Mutations in a minibinder against an EfeO-type cupredoxin-like protein

The target was an EfeO-type cupredoxin-like domain-containing protein from Burkholderiales.

Target sequence: MVLGAAWLVCPGLADAAPATHTVVIEDMQFKPATLAVRRGDRVAWVNRDLVPHTVTAPGMLDSGPIAAGATWSAVVGHPGRLRYLCSLHPTMNATLSVEDTP

Starting binder sequence: MSPEFERRAQALIRRLIKRASAKVREFKKDPTEENREAAIGHFGALKAVYITLLVDEGVKFEPSVIREIDELGKELMAALAA

The two are predicted to dock like this:
């Protein structure tokens, strides 16, 4: 299994991987409420609240219910400013700013 | 249900009462459409979380918390009617 060993000693591939960003859902808020990322990055929403929440932007993001304590992630591929909300609690909203610079 | 979960649930509801109360107060002081929507939305979020914790998680809230939510709802309805 020579390929497995090559995988383990190739740190350059890890350096080329897209960045991962975290949004914490807590106290009925998305934290941070505005997040700048690059196209192709991954964003993980970590629900630290006691009730389910969603990450919803029609046609762009649709997590469905993220249970209390659970995480949902997505790769953000469309450049521009994207507003999203929790469809269960619509006073909860936030913004992704997706840069078109890989 | 763990005592930690119940403590966090009680604390969350009290914070949401304060937050919704502030929005109702702001709407009463300055009745713009934006403030109306914020008051309605924040009270709605409070009620939704309260019902989820009560029904789905079985949290038992103090009678004073229940009264505060009820009185805030009456206050909001009166403000919307004015």
């Amino acid at each position: 299994m020579v390929l497995g060993a090559a995988w383990l000693v190739c740190p350059g591939l890890a350096d080329a991987a897209p960045a991962t960003h975290t949004v914490v859902i807590e106290d009925m808020q998305f934290k941070p409420a505005t997040l700048a990322v690059r196209r192709g990055d991954r964003v993980a929403w970590v629900n630290r609240d006691l009730v389910p929440h969603t990450v919803t932007a029609p046609g762009m993001l649709d997590s469905g219910p993220i249970a209390a304590g659970a995480t949902w992630s997505a790769v953000v591929g469309h450049p521009g400013r994207l507003r999203y909300l929790c469809s269960l609690h619509p006073t909860m909203n936030a913004t992704l700013s997706v840069e078109d610079t890989p | 249900m763990s005592p930690e979960f119940e403590r966090r649930a009680q604390a969350l509801i009290r914070r949401l009462i304060k937050r919704a109360s502030a929005k109702v107060r702001e709407f009463k002081k300055d009745p713009t459409e934006e403030n109306r929507e914020a008051a309605i939305g924040h009270f709605g979020a409070l009620k939704a979380v309260y019902i989820t914790l009560l029904v789905d998680e079985g949290v038992k809230f103090e009678p004073s918390v229940i009264r505060e939510i009820d009185e805030l709802g009456k206050e909001l309805m009166a403000a919307l009617a004015a």

All structures, and all gains, losses and neutral effects described here, were computed rather than measured.

Design 1 introduced L16W, and predicted binding was sharply reduced. In the parent, the starting binder, L16 of helix 1 rested against target M28. The mutant could not be placed reliably on the target, suggesting that the site had too little room for an indole ring.

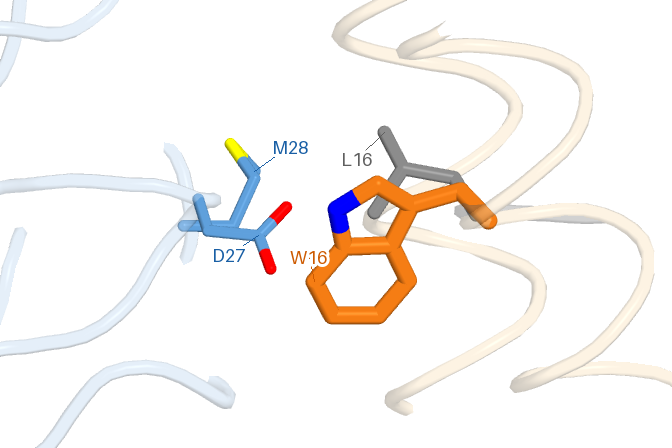
L16W near target D27 and M28, with the old side chain gray, the new one orange and target residues blue. Here and below, any dashes link polar atoms that lie close in one sampled model; some don't hold up in repeat predictions, and the text doesn't count them.

Design 2, F5L/R19L/V49R, greatly reduced predicted binding and gave no dependable complex. Binder F5 had contacted target L50, while binder R19 formed a salt bridge and a backbone hydrogen bond with target D27. Leucine could supply neither bond. On helix 2, arginine put a charge where valine had met the nonpolar target residues M28 and V51. Any of these changes could have contributed.

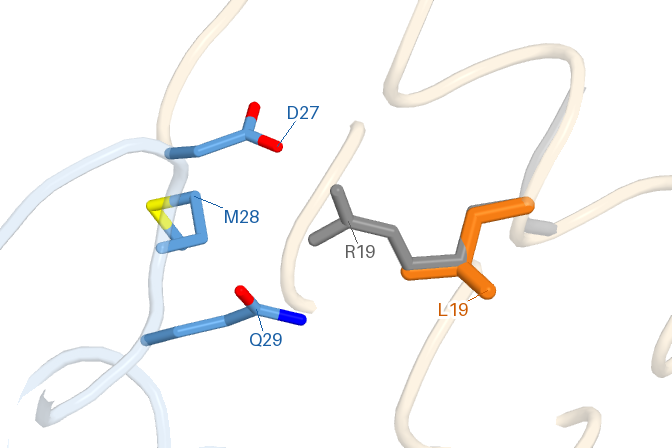
R19L near target D27, M28 and Q29, overlaid on the parent's pose.

With F5L/R8E/L16A in design 3, predicted binding was much reduced. Binder R8 had hydrogen-bonded to the backbone of target R48 and lain against target L50. Glutamate lacked its donor groups, and the other mutations shrank the side chains facing target L50 and M28. The binding mode became uncertain, so these remained inferred causes.

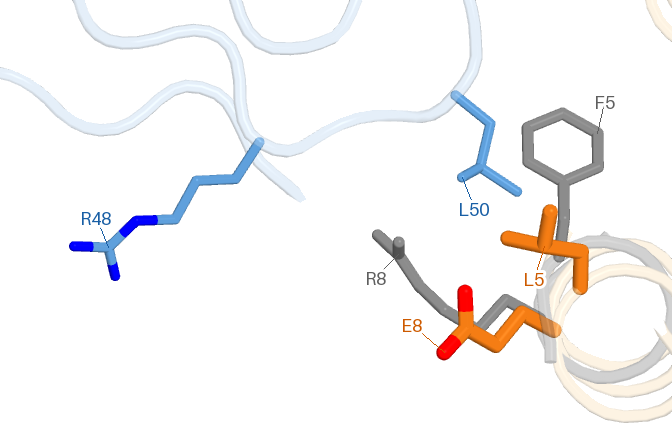
R8E and F5L near target R48 and L50, overlaid on the parent's pose.

Design 4 combined R15Y/L16V/R19E and markedly reduced predicted binding, leaving no credible arrangement of the two chains. Both parent arginines had formed salt bridges with target D27. Replacing them with a neutral ring and an acid probably turned attraction into repulsion, while valine had less reach toward target M28.

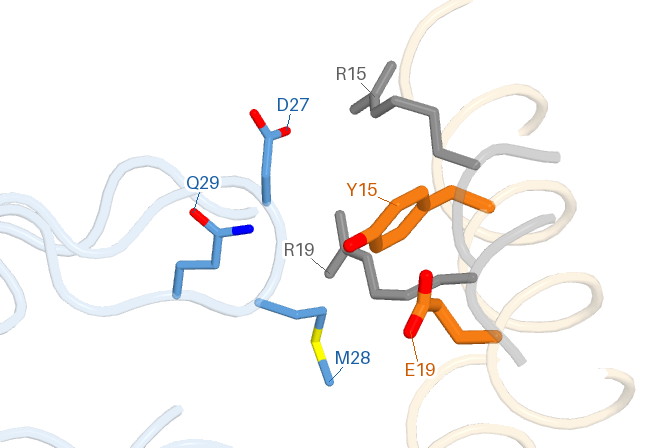
R15Y and R19E near target D27, M28 and Q29.

In design 5, R8Y/R15K/A48E, predicted binding was strongly reduced. No reliable complex emerged. Lysine preserved the charge facing target D27, so likelier causes were the loss of the binder R8 hydrogen bond or the larger, charged side chain at binder position 48, where alanine on helix 2 had only grazed target H89.

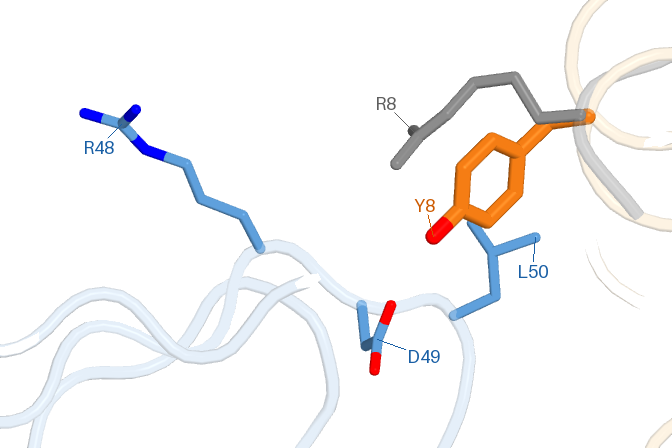
R8Y near target R48, D49 and L50, overlaid on the parent's pose.

F5N/R8Q/A9L, design 6, also reduced predicted binding substantially. All three parent residues bordered target L50, although A9 touched it only lightly. Asparagine removed an aromatic surface, glutamine shortened the hydrogen-bond donor, and leucine added bulk. Their effects could not be separated, and the model did not settle on a position for the binder.

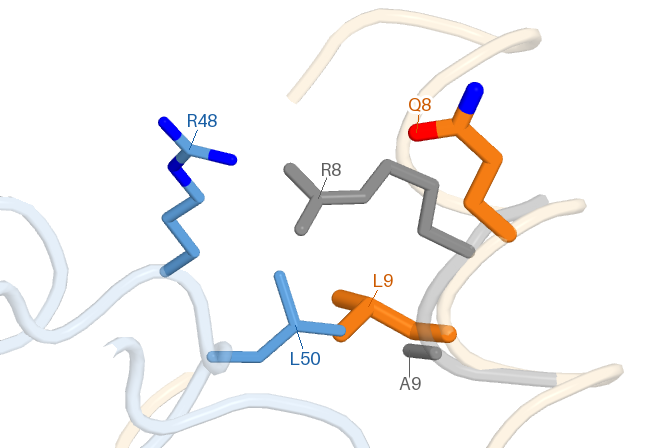
R8Q and A9L near target R48 and L50, overlaid on the parent's pose.

Design 7 carried R8E/R15Q/R19K, and predicted binding was heavily reduced. It replaced all three arginines that had bonded to target D27 or the target R48 backbone, retaining a positive charge only at binder position 19. The docking was ambiguous, consistent with a weakened polar network along helix 1.

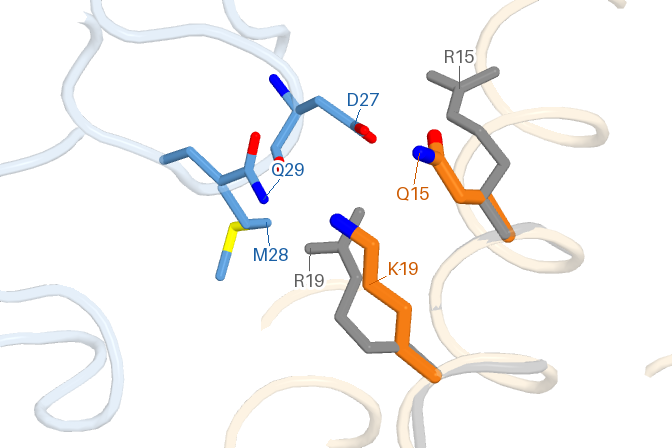
R19K and R15Q near target D27, M28 and Q29, overlaid on the parent's pose.

The single mutation A9R in design 8 greatly reduced predicted binding and yielded no trustworthy complex. The parent alanine had made only marginal contact with target L50. Together with design 6, this suggested that the position was too confined for a large side chain.

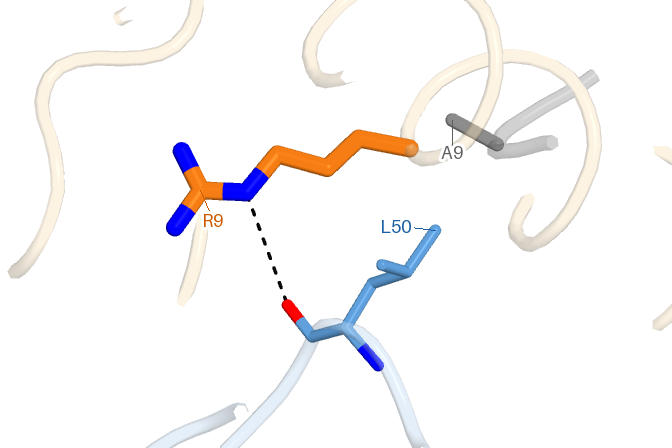
A9R beside target L50.

Design 9 introduced A48S, and predicted binding was improved. The binder alanine had brushed target H89, whereas serine brushed both L88 and H89. A small polar group appeared to suit this edge of the site, although such light contacts did not fully explain the gain. This design became the parent.

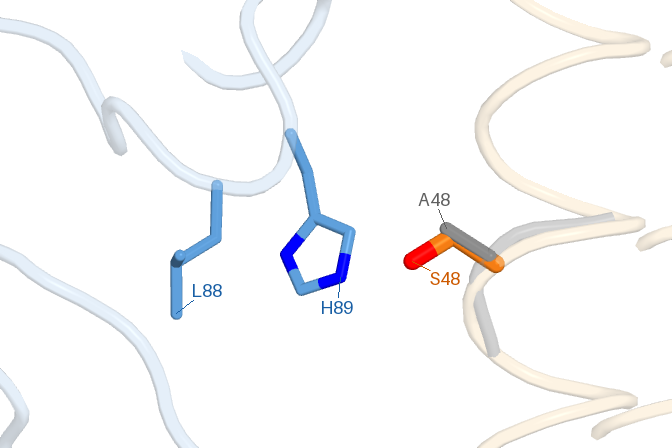
A48S beside target L88 and H89.

For design 10, F5A/R8P/S48G, predicted binding was severely reduced, and the binder's placement was unresolved. The mutations removed the ring against target L50, the hydrogen bond to target R48 and the serine beside target L88 and H89. Proline and glycine may also have destabilized their helices.

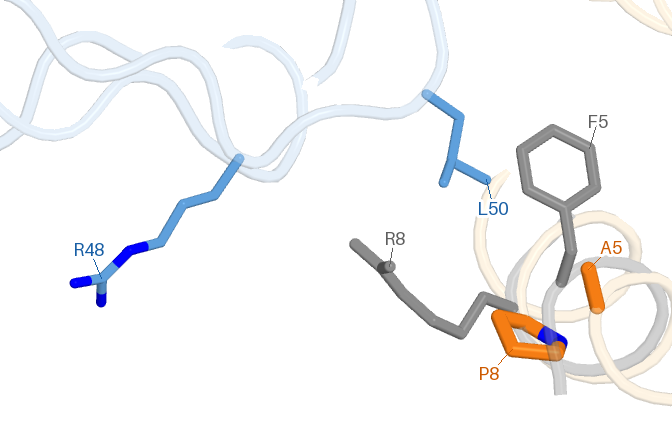
R8P and F5A near target R48 and L50, overlaid on the parent's pose.

Design 11, F5I/H42N/T52V, showed much reduced predicted binding. In the parent, binder F5, H42 and T52 had lain against target L50, T91 and V51, respectively. Valine nearly matched threonine in shape, so losing the two rings seemed the likelier cause, but there was no dependable complex in which to check this.

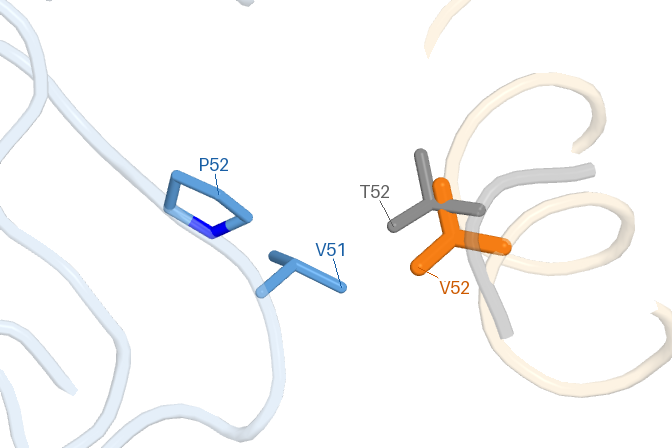
T52V near target V51 and P52.

I13V in design 12 left predicted binding essentially unchanged. Neither side chain at this helix 1 position made persistent contact with the target, and the loss of one carbon was apparently tolerated. The mutation was not retained.

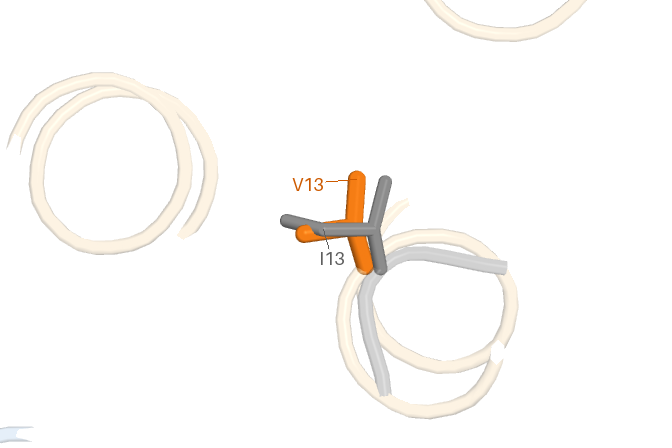
I13V, with no target residue close enough to be drawn.

With S48A/V49A/G73Y, design 13 had sharply reduced predicted binding and no well-defined binding mode. Restoring the starting alanine at binder position 48 seemed insufficient to explain this. V49A trimmed the surface facing target M28 and V51, and G73Y, on helix 3 and out of contact with the target in the parent, may have crowded the binder's own fold.

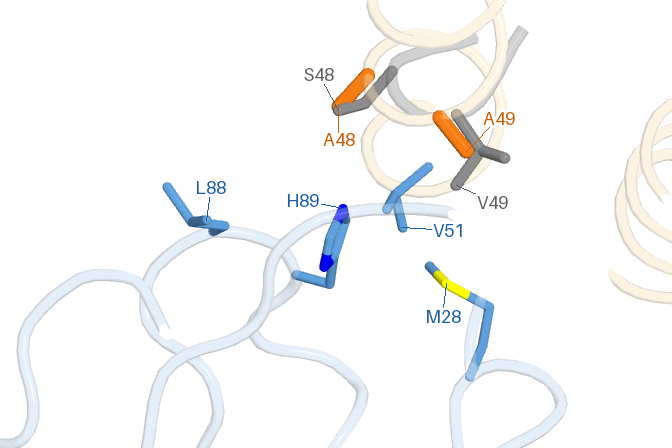
V49A and S48A near target M28, V51, L88 and H89.

Design 14 combined E37R/A45D/D56P, and predicted binding was greatly improved. Binder A45 on helix 2 had only skimmed target M28 and T91. Aspartate sat against target H89 and T91 and hydrogen-bonded to both the backbone and side chain of T91, donors well suited to a carboxylate. Binder positions 37 and 56 had no lasting target contact before or after. The new bonds were a plausible explanation, although A45D was not tested alone. All three mutations passed into the new parent.

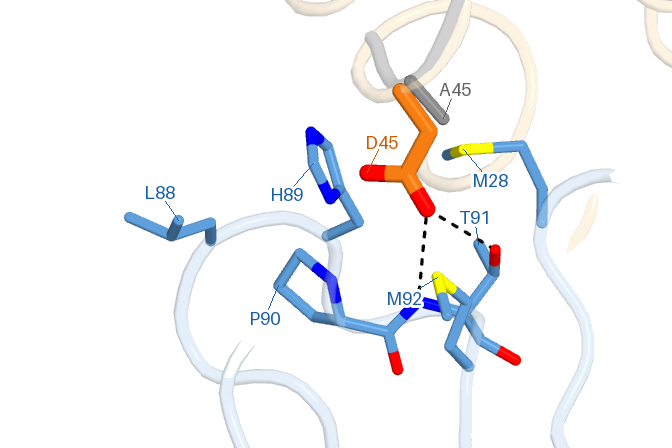
A45D among target M28, L88, H89, P90, T91 and M92.

In design 15, M1P/R25E/E68D improved predicted binding. These positions, at the binder's N terminus and on helices 1 and 3, made no consistent target contact in either form, so the contacts did not explain the result. This design replaced the parent.

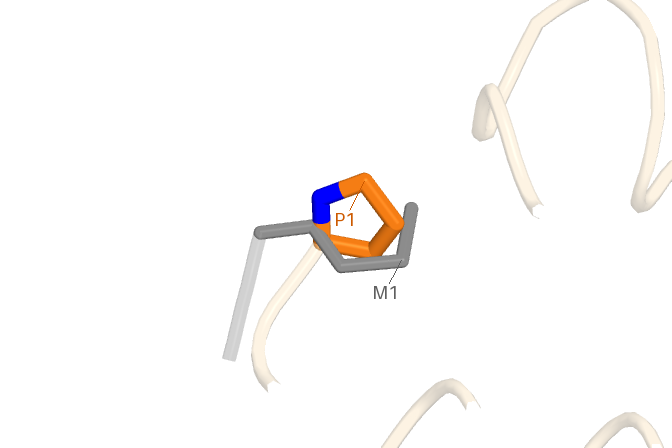
M1P, with no target residue close enough to be drawn.

Predicted binding was reduced by R15K/R19S/T52F in design 16. Binder K15 kept the salt bridge with target D27, and F52 extended the threonine's contact with target V51 to include P52. Binder S19, however, lost the salt bridge and backbone hydrogen bond to target D27, which probably outweighed any benefit from the added ring.

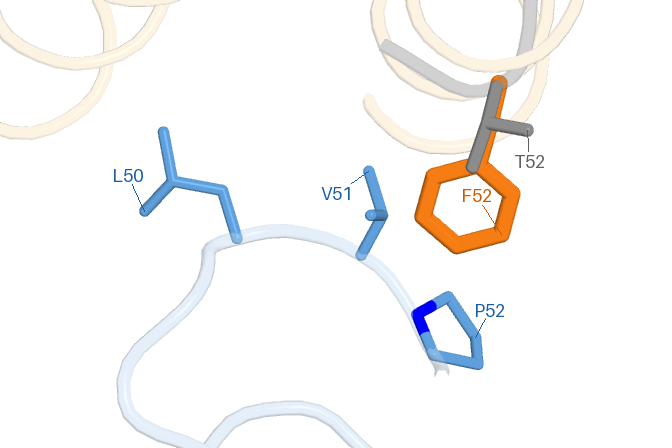
T52F near target L50, V51 and P52.

Design 17, G41L/S48H/L53Q, reduced predicted binding. Binder L41 added a glancing contact with target P90 to the existing one with T91, and H48 touched target L88 and H89 as lightly as serine had. Binder Q53 stayed against target V51 and gained a hydrogen bond to target H89. However, binder V49 lost contact with both those residues, and binder T52 left V51 as binder L54 met it. This suggested a shift of helix 2 that the new bond did not repay.

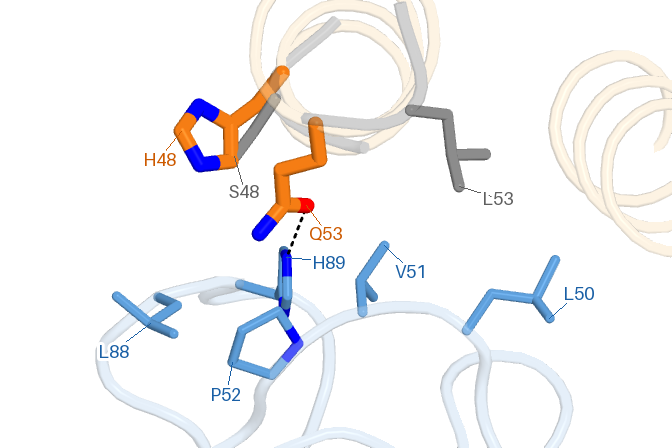
L53Q and S48H near target L50, V51, P52, L88 and H89.

Design 18 carried F5I/L12K/L16N, and predicted binding was strongly reduced. Binder L12 had lightly touched target D27, M28, D49 and L50, whereas lysine formed a salt bridge with D49 and lay against L50 and V51. Binder I5 lost target L50, N16 kept only faint contact with target M28, and binder V49 lost target V51 and H89. The salt bridge apparently could not compensate for the lost nonpolar contacts.

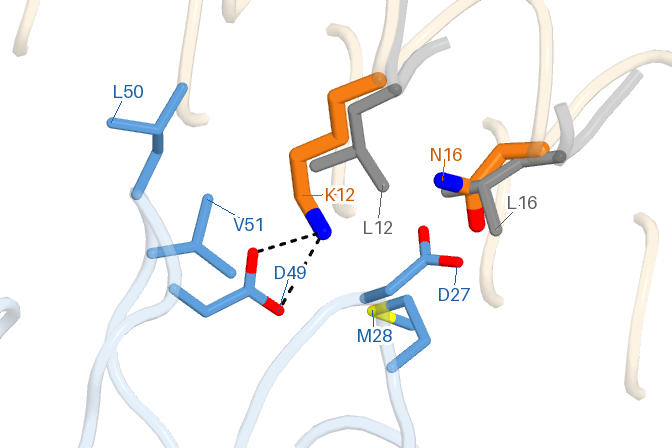
L12K and L16N near target D27, M28, D49, L50 and V51.

The best design overall was design 15, carrying M1P/R25E/E37R/A45D/A48S/D56P/E68D. Its interface was modelled with confidence, and its predicted binding was greatly improved over the starting binder.

Final binder sequence: PSPEFERRAQALIRRLIKRASAKVEEFKKDPTEENRRAAIGHFGDLKSVYITLLVPEGVKFEPSVIRDIDELGKELMAALAA

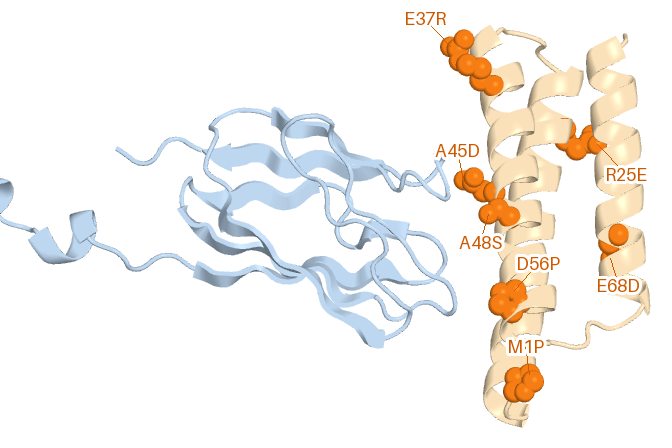
The final complex, with the target pale blue, the binder pale orange and side chains that differ from the start shown as orange spheres.

The predictions favored a binder that covered the target's nonpolar loop residues and bonded to the polar groups around them. On binder helix 1, this meant an aromatic F5 against target L50, a medium-sized nonpolar L16 against target M28, R8 donating to the target R48 backbone, and positive charges at 15 and 19 facing target D27. On helix 2, they favored V49, T52 and L53 around target V51, H42 against target T91, a short hydrogen-bond acceptor, D45, at T91, and a small polar S48 beside target L88 and H89. Support for most of these positions came from combined mutations.

The predictions argued most directly against tryptophan at binder position 16 and arginine at position 9. They also disfavored designs that removed the helix 1 interface arginines or the F5 ring, or that gained a polar bond while giving up nonpolar contact with target M28, L50 or V51.